Biochemist: The target is a DUF3263 domain-containing protein from Rhodococcus: MINDSVIEDAQVIEFARRWLPYGGGTTGDLLVEFGMTPACYVARLRKILAGPAGQCLDPQLRADLDRFVAVRSARN

The starting antibody Fv, with each chain numbered sequentially, is: VH: QVQLVQSGAEVKKPGASVKVSCKASGYTDTSYVIHWVRQAPGQGLEYMGWINFKRGITNYAQKFQGRVTMTRDTSISTVYMEVRRLRSDDTAVYYCATGGDSLDVWGQGTLVTVSS VL: DIVMTQSPSSLSASVGDRVTITCRASQNIDNYLHWYQHEPGKAPKLLIYAAKRLAGGVTSRFSGSGSGTDFTLTISTLQPEDFATYYCLQTDQLPFTFGGGTKVDIK

Here is the predicted structure of the unmutated complex.
Amino acid sequence: MINDSVIEDAQVIEFARRWLPYGGGTTGDLLVEFGMTPACYVARLRKILAGPAGQCLDPQLRADLDRFVAVRSARN
Amino acid sequence: QVQLVQSGAEVKKPGASVKVSCKASGYTDTSYVIHWVRQAPGQGLEYMGWINFKRGITNYAQKFQGRVTMTRDTSISTVYMEVRRLRSDDTAVYYCATGGDSLDVWGQGTLVTVSS
Amino acid sequence: DIVMTQSPSSLSASVGDRVTITCRASQNIDNYLHWYQHEPGKAPKLLIYAAKRLAGGVTSRFSGSGSGTDFTLTISTLQPEDFATYYCLQTDQLPFTFGGGTKVDIK
Repeated sequence: MINDSVIEDAQVIEFARRWLPYGGGTTGDLLVEFGMTPACYVARLRKILAGPAGQCLDPQLRADLDRFVAVRSARN
Repeated sequence: QVQLVQSGAEVKKPGASVKVSCKASGYTDTSYVIHWVRQAPGQGLEYMGWINFKRGITNYAQKFQGRVTMTRDTSISTVYMEVRRLRSDDTAVYYCATGGDSLDVWGQGTLVTVSS
Repeated sequence: DIVMTQSPSSLSASVGDRVTITCRASQNIDNYLHWYQHEPGKAPKLLIYAAKRLAGGVTSRFSGSGSGTDFTLTISTLQPEDFATYYCLQTDQLPFTFGGGTKVDIK
């Protein structure tokens, strides 16, 4: 189940910023907050980082998110 | 403190429907998700889908899409899982479950027997 | 769907034995792998979450290891109450999928 069309990039970025120091969020938290699975959340973050919202991030946060997504990425 | 209590055992004929309830207690708000899992005799655990209690949004595993409906009644903190057009291989114990990290709180299970 | 392959499907062991159960995912699921104990007539009980973390109230005889695709549940010193069926569950992608289970019987 995905609610991507009603969930703003800023909300996803803020969740990521808050929970990154603690491992990035649990399945339960992601389902409650966004209706997303961890795999969907990582995919959404990857899309955000490749787009305009990602280009405007604080450089430190951008680097942390790039690293998080790389570590959590499923093999293509 | 979170507890899930399910409705009692059911005996149904093929072609009928069954609706199992799962009442949640101990939550301080409505921000939780209820998952449904079943186990047929001699088989392993099988994931069926989930319902977001607050929003009413659902997701069903493809095997159950079209035959299973999950709903909730926010006034009594209860979710329902209905299986339609029952077959004998729907005989199983049905569990509801919830939790933050994974499925860490489970209901007691509801045996649904489908026999002619 | 992600296939979770558990092995062995069953084993016989004695009280005091060290027991190792494995679970392999058909694709990388990071650490979104959880272990459950299931006794007939009871609800499943969470033992280990996020591959390695001990659930509240669970004895430290249980431990989990692994990440990515290969995961292990270890019971360091088997006790009489540990004879049950054990399942892994992945929660990285829908539908969530369980392994086929490992039945631990008394020798």

How does it sit?

Structural biologist: All structures and outcomes here are computed, with no experimental confirmation. Binder residues carry HC or LC, for heavy or light chain; the others are the target's. HC Val33, HC Trp50 and LC Phe96 surround Leu31. HC CDR3 meets Thr26 and Gly28, while the LC loops reach Gly25, Thr27, Thr37 through Ala39, and Arg72.

Biochemist: Would you expect HC Val33Phe, HC Thr58Phe and LC Asn31Arg to loosen the hold?

Structural biologist: Yes, the predicted hold loosens greatly, and no reliable pose emerges. HC Val33 lay against Leu31 and Val32, while the other two only grazed Met1 and Arg72, respectively. Crowding is plausible, but no single replacement can be blamed.

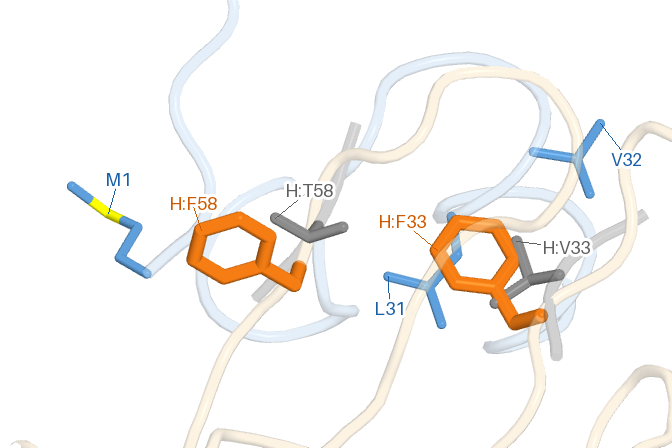
HC Val33Phe and Thr58Phe near Met1, Leu31 and Val32, with old side chains gray, new ones orange and target residues blue. Dashes in these pictures mark polar contacts in a single prediction; the text follows the consensus of the predictions, so the two can differ.

Biochemist: Say we engineer in HC Asn52Thr and LC Asp92Asn. Gain, loss or no change?

Structural biologist: A predicted gain, making this our template for further steps. LC Asn92 keeps the backbone hydrogen bond to Ala39, and its amide bonds to Ser73, as do LC Asn28 and LC Asp30. HC Thr52 only brushes Leu31, and HC Arg55 releases Glu33. The Ser73 network may help, though neither replacement is isolated.

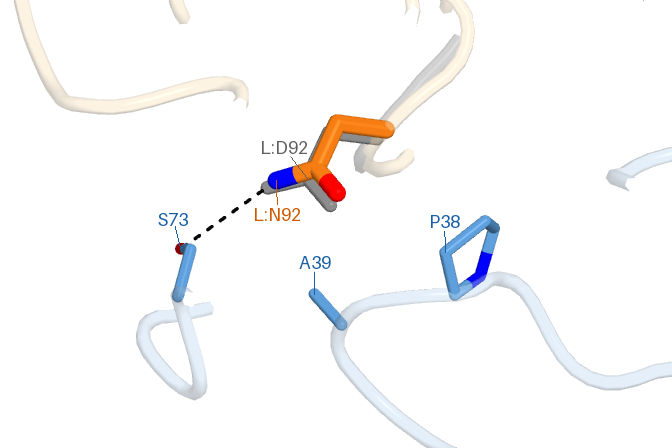
LC Asp92Asn beside Pro38, Ala39 and Ser73.

Biochemist: Does LC Thr91Arg improve predicted binding, or is it a liability?

Structural biologist: It's a severe liability in the model, leaving placement uncertain. The threonine nestled against Thr27 and hydrogen-bonded to it. A long, positive side chain probably fits badly there.

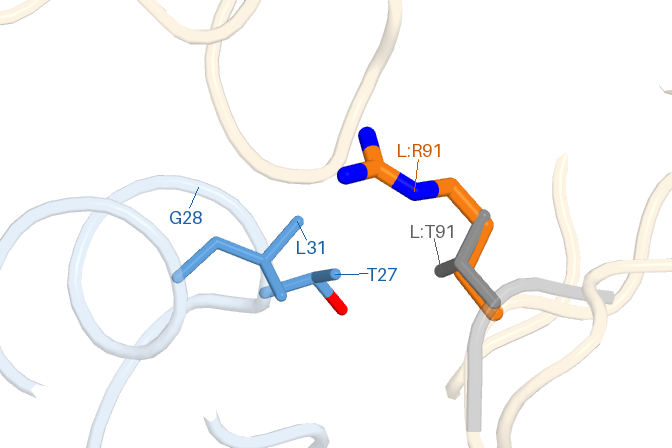
LC Thr91Arg laid onto the earlier pose, near Thr27, Gly28 and Leu31.

Biochemist: Would HC Arg55Gly, HC Gly99Asp and LC Asp30Arg likely compromise the hold?

Structural biologist: Yes, heavily, by prediction, with no dependable pose. HC Arg55 bonded to Ser5, HC Gly99 skimmed Gly28, and LC Asp30 met Arg72 and Ser73. Arginine facing Arg72 could be repelled, among other possible causes.

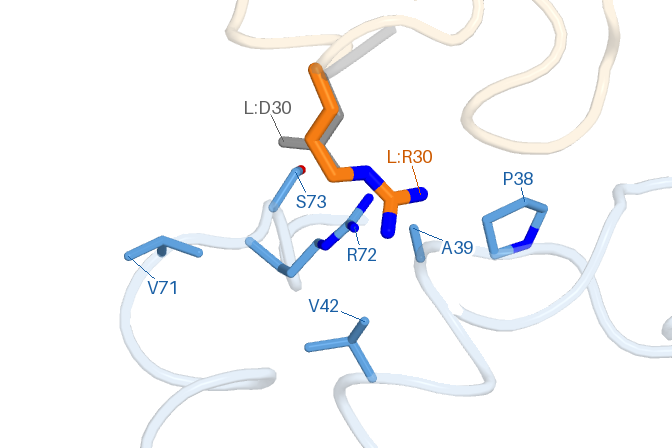
LC Asp30Arg laid onto the earlier pose, near Val71, Arg72 and Ser73.

Biochemist: Where does HC Ile57Arg land relative to the template?

Structural biologist: Above it in the predictions, so it becomes the template. The isoleucine in this CDR2 position had no lasting contact. Arginine lies against Phe34 and hydrogen-bonds to its backbone, suggesting that reach and a polar tip help, although LC Leu94 leaves Met1.

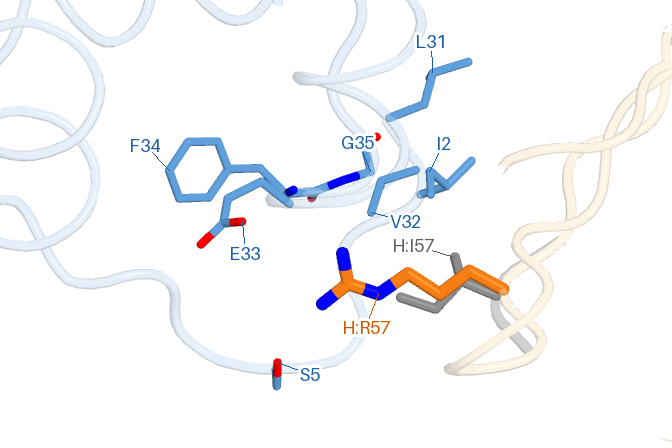
HC Ile57Arg near Glu33, Phe34 and Gly35.

Biochemist: Say what LC Asn92Phe does to the interaction.

Structural biologist: It loosens the modelled interaction. The ring rests on Pro38 and Ala39, and the Ala39 backbone bond survives, but bonds to Thr37 and Ser73 disappear. LC Asn28 and LC Asp30 also release Ser73. In this setting, packing apparently fails to repay those losses.

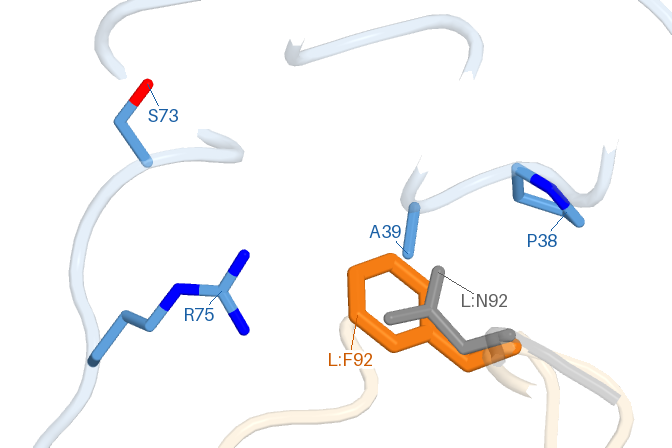
LC Asn92Phe beside Pro38, Ala39 and Ser73.

Biochemist: Should we expect LC Tyr32Val, Asn92Phe and Phe96Val to weaken the grip?

Structural biologist: Yes, predicted binding falls steeply, without a trustworthy pose. Besides changing LC Asn92, this removes the tyrosine that met Gly25 and Pro38 and the phenylalanine covering Thr27 and Leu31. Valines probably leave gaps.

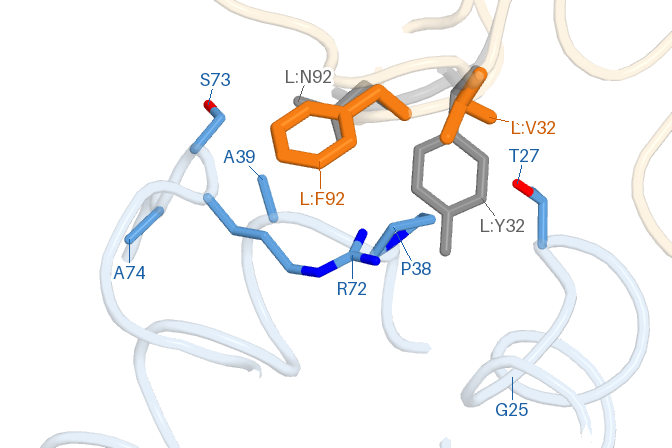
LC Asn92Phe and Tyr32Val laid onto the earlier pose, near Gly25, Pro38 and Ala39.

Biochemist: Suppose we introduce HC Trp50His, LC Gln27Trp and LC Asn92Leu. Gain or loss?

Structural biologist: A large predicted loss, and the pose is unresolved. Histidine offers Leu31 less surface than HC Trp50 did, leucine lacks LC Asn92's amide for Ser73, and LC Gln27 hardly reached Arg75. Their contributions can't be separated.

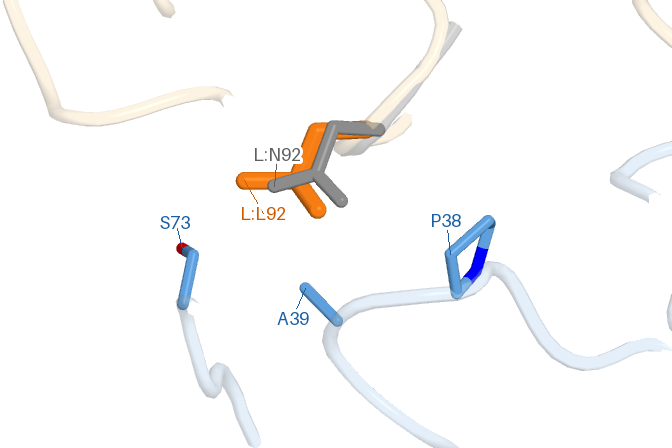
LC Asn92Leu laid onto the earlier pose, near Pro38, Ala39 and Ser73.

Biochemist: Is LC Asp30Glu an improvement or a liability?

Structural biologist: A predicted liability. Glutamate forms a salt bridge with Arg72 but drops the Ser73 bond. LC Asn28, Tyr32 and Thr91 also each lose a hydrogen bond, so the extra length may unsettle its neighbors.

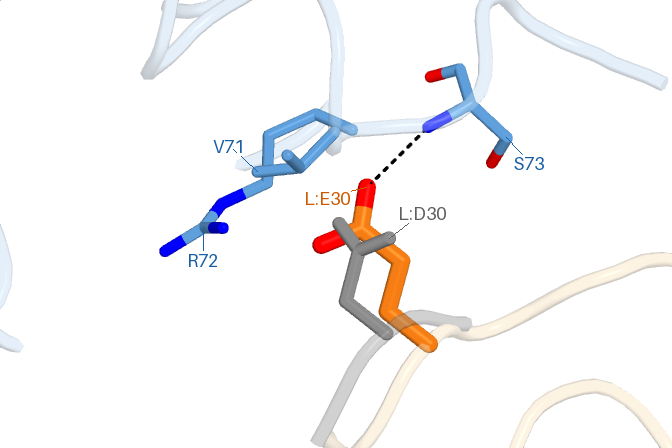
LC Asp30Glu beside Val71, Arg72 and Ser73.

Biochemist: Is LC Phe96Glu likely to compromise the hold?

Structural biologist: Yes, drastically in the model, which finds no convincing pose. The ring covered Thr27 and Leu31, and burying a carboxylate against that largely nonpolar surface is probably costly.

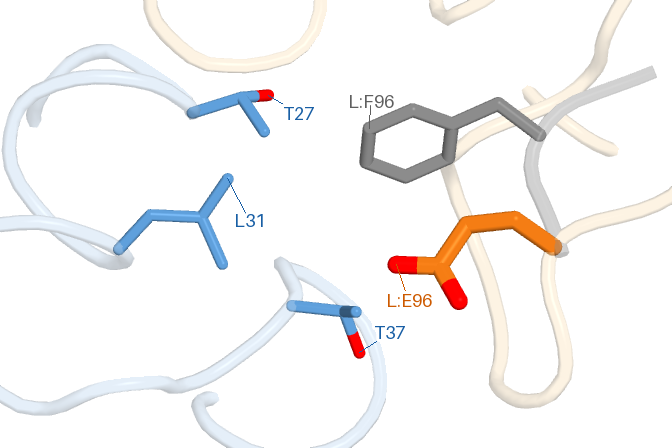
LC Phe96Glu near Thr27, Leu31 and Thr37.

Biochemist: How does HC Val33Ser compare with the template?

Structural biologist: It's predicted to fall far below. Valine sat against Val32, whereas serine only grazes it and Leu31, and LC Gln93 loses Ala39 and Arg75. A small polar residue seems ill-suited to this hydrophobic patch.

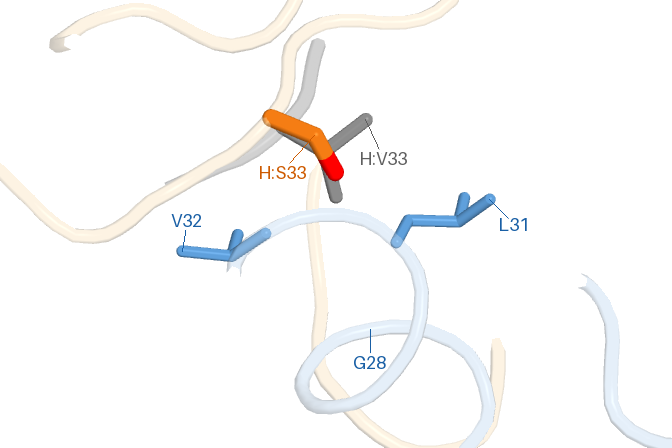
HC Val33Ser near Gly28, Leu31 and Val32.

Biochemist: What do LC Asn92Phe, Gln93Asp and Leu94Asp do to the interaction?

Structural biologist: They tighten it in the prediction, and all carry into the template. LC Phe92 trades the Ser73 and Thr37 bonds for packing on Pro38 and Ala39. LC Asp93 gives up Arg75 and hydrogen-bonds to Thr37, which LC Asp94 touches as leucine did. HC Trp50 gains Gly35, and HC Thr52 settles onto Leu31. Since the phenylalanine alone hurt, one or both aspartates presumably tip the balance.

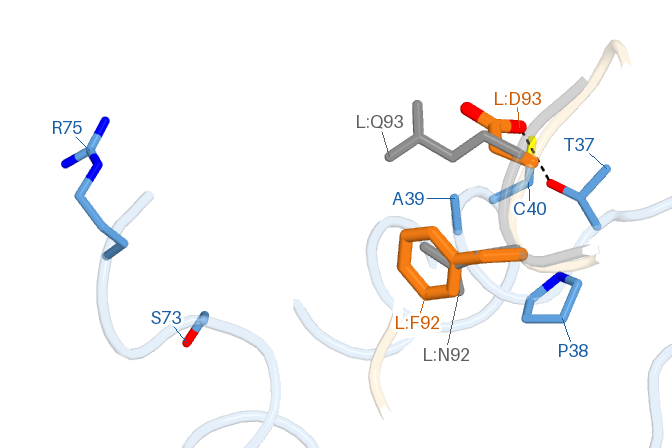
LC Asn92Phe and Gln93Asp near Thr37, Pro38, Ala39 and Arg75.

Biochemist: Would you expect HC Gly56Asp with LC Tyr32Ser to loosen the hold?

Structural biologist: Yes, the computed hold loosens sharply. LC Ser32 bonds to Thr27 instead of meeting Gly25 and Pro38, while HC position 56 still makes no steady contact. The pose shifts, adding HC CDR2 contacts but costing HC CDR3 those with Thr26 and Gly28. The missing ring is a plausible, unproven cause.

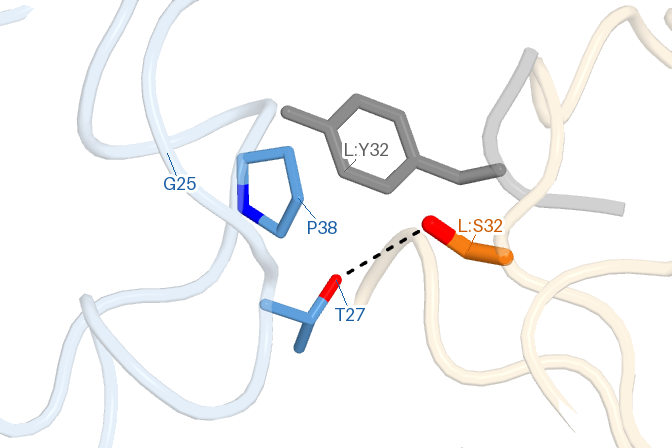
LC Tyr32Ser near Gly25, Thr27 and Pro38.

Biochemist: Say we put in LC Asp93Thr and Phe96Leu. Gain or loss?

Structural biologist: A major predicted loss. LC Thr93 lacks the Thr37 hydrogen bond and scarcely reaches Ala39. LC Leu96 loses the ring's contacts with Thr27, Leu31 and Thr37. Either replacement could be responsible.

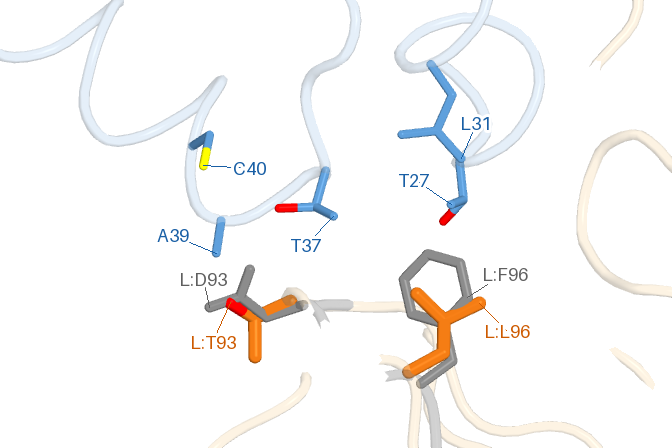
LC Asp93Thr and Phe96Leu near Thr27, Leu31, Thr37 and Ala39.

Biochemist: Does LC Thr91Glu help or hurt?

Structural biologist: Neither; it's predicted to be about neutral, so threonine stays. Glutamate loses the side-chain bond to Thr27 but keeps the backbone bond and packing. That hydroxyl therefore seems dispensable, and arginine's trouble may have been its greater size or positive charge.

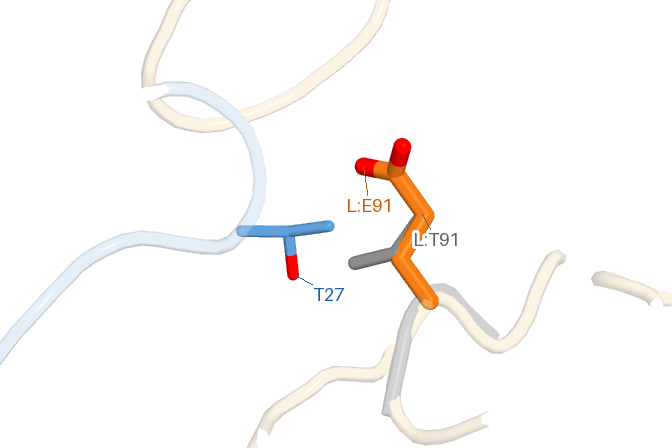
LC Thr91Glu beside Thr27.

Biochemist: Would HC Arg57Gly and LC Asp93Asn likely compromise the hold?

Structural biologist: Yes, severely, according to the model. Glycine gives up the arginine's contact with Gly35, while LC Asn93 still meets Thr37 and Ala39. That points toward the arginine, though the lost negative charge could matter too.

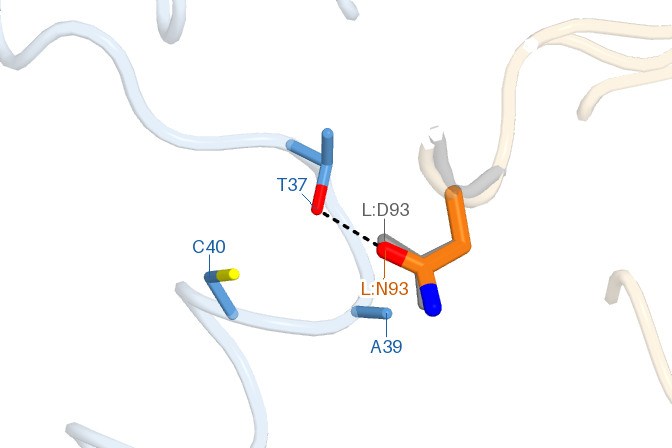
LC Asp93Asn near Thr37, Ala39 and Cys40.

Biochemist: Where does a variant with HC Val33Leu, Gly100Tyr and Asp101Tyr land?

Structural biologist: Far below the template in predicted binding. Leucine presses on Gly28, Leu31 and Val32, which valine only brushed in this template, and the tyrosines maintain contact with Thr26 and Gly28. But HC Trp50 loses Gly35 and HC Thr52 loses Leu31, so added bulk may displace CDR2.

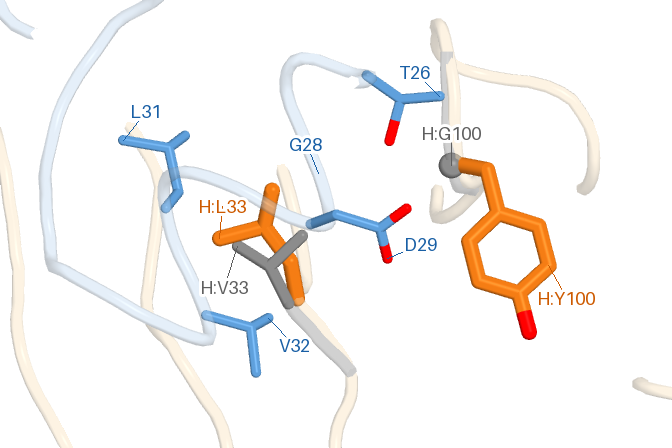
HC Gly100Tyr and Val33Leu near Thr26, Gly28, Leu31 and Val32.

Biochemist: Say what HC Val33Leu does by itself.

Structural biologist: It greatly loosens the predicted interaction. Leucine contacts Leu31, but HC Thr52 again loses that residue. With serine also faring badly, this site appears to need valine's compact, nonpolar shape.

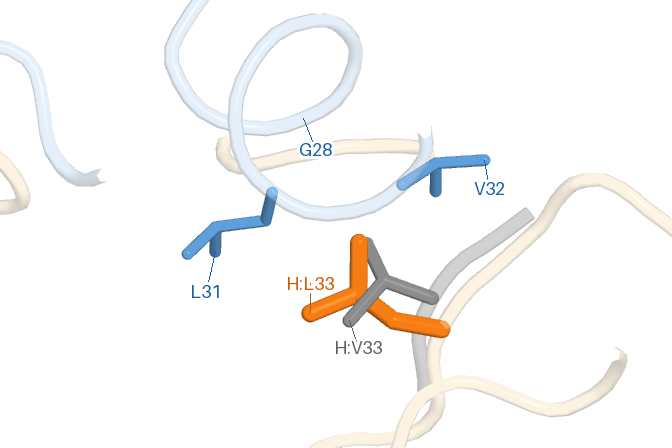
HC Val33Leu near Gly28, Leu31 and Val32.

Biochemist: Which design comes out best overall?

Structural biologist: The template carrying HC Asn52Thr and Ile57Arg with LC Asp92Phe, Gln93Asp and Leu94Asp. It is predicted to bind far better than the start, with a confidently modelled interface: VH: QVQLVQSGAEVKKPGASVKVSCKASGYTDTSYVIHWVRQAPGQGLEYMGWITFKRGRTNYAQKFQGRVTMTRDTSISTVYMEVRRLRSDDTAVYYCATGGDSLDVWGQGTLVTVSS VL: DIVMTQSPSSLSASVGDRVTITCRASQNIDNYLHWYQHEPGKAPKLLIYAAKRLAGGVTSRFSGSGSGTDFTLTISTLQPEDFATYYCLQTFDDPFTFGGGTKVDIK

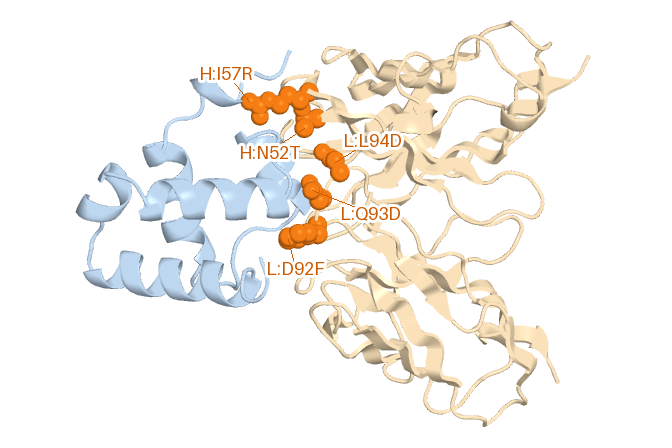
The whole final complex, with the target pale blue, the binder pale orange and side chains differing from the start as orange spheres.

Biochemist: So what does this target want from a binder?

Structural biologist: The predictions favor a close nonpolar fit around Leu31, with compact HC Val33 and Thr52 beside aromatic HC Trp50 and LC Phe96. They favor long HC Arg57 reaching Gly35, LC Tyr32 spanning Gly25 and Pro38, and short, acidic LC Asp30, which salt-bridges Arg72 in the final model. HC Gly100 and Asp101 meet Gly28 and Thr26, and LC position 91 accepts threonine or glutamate against Thr27. Along Thr37 to Ala39, LC Phe92 is favored in company with LC Asp93 and Asp94. They disfavor resizing HC Val33, lengthening LC Asp30, arginine at LC 91, glutamate at LC 96, and combinations that strip away the interface's aromatic rings.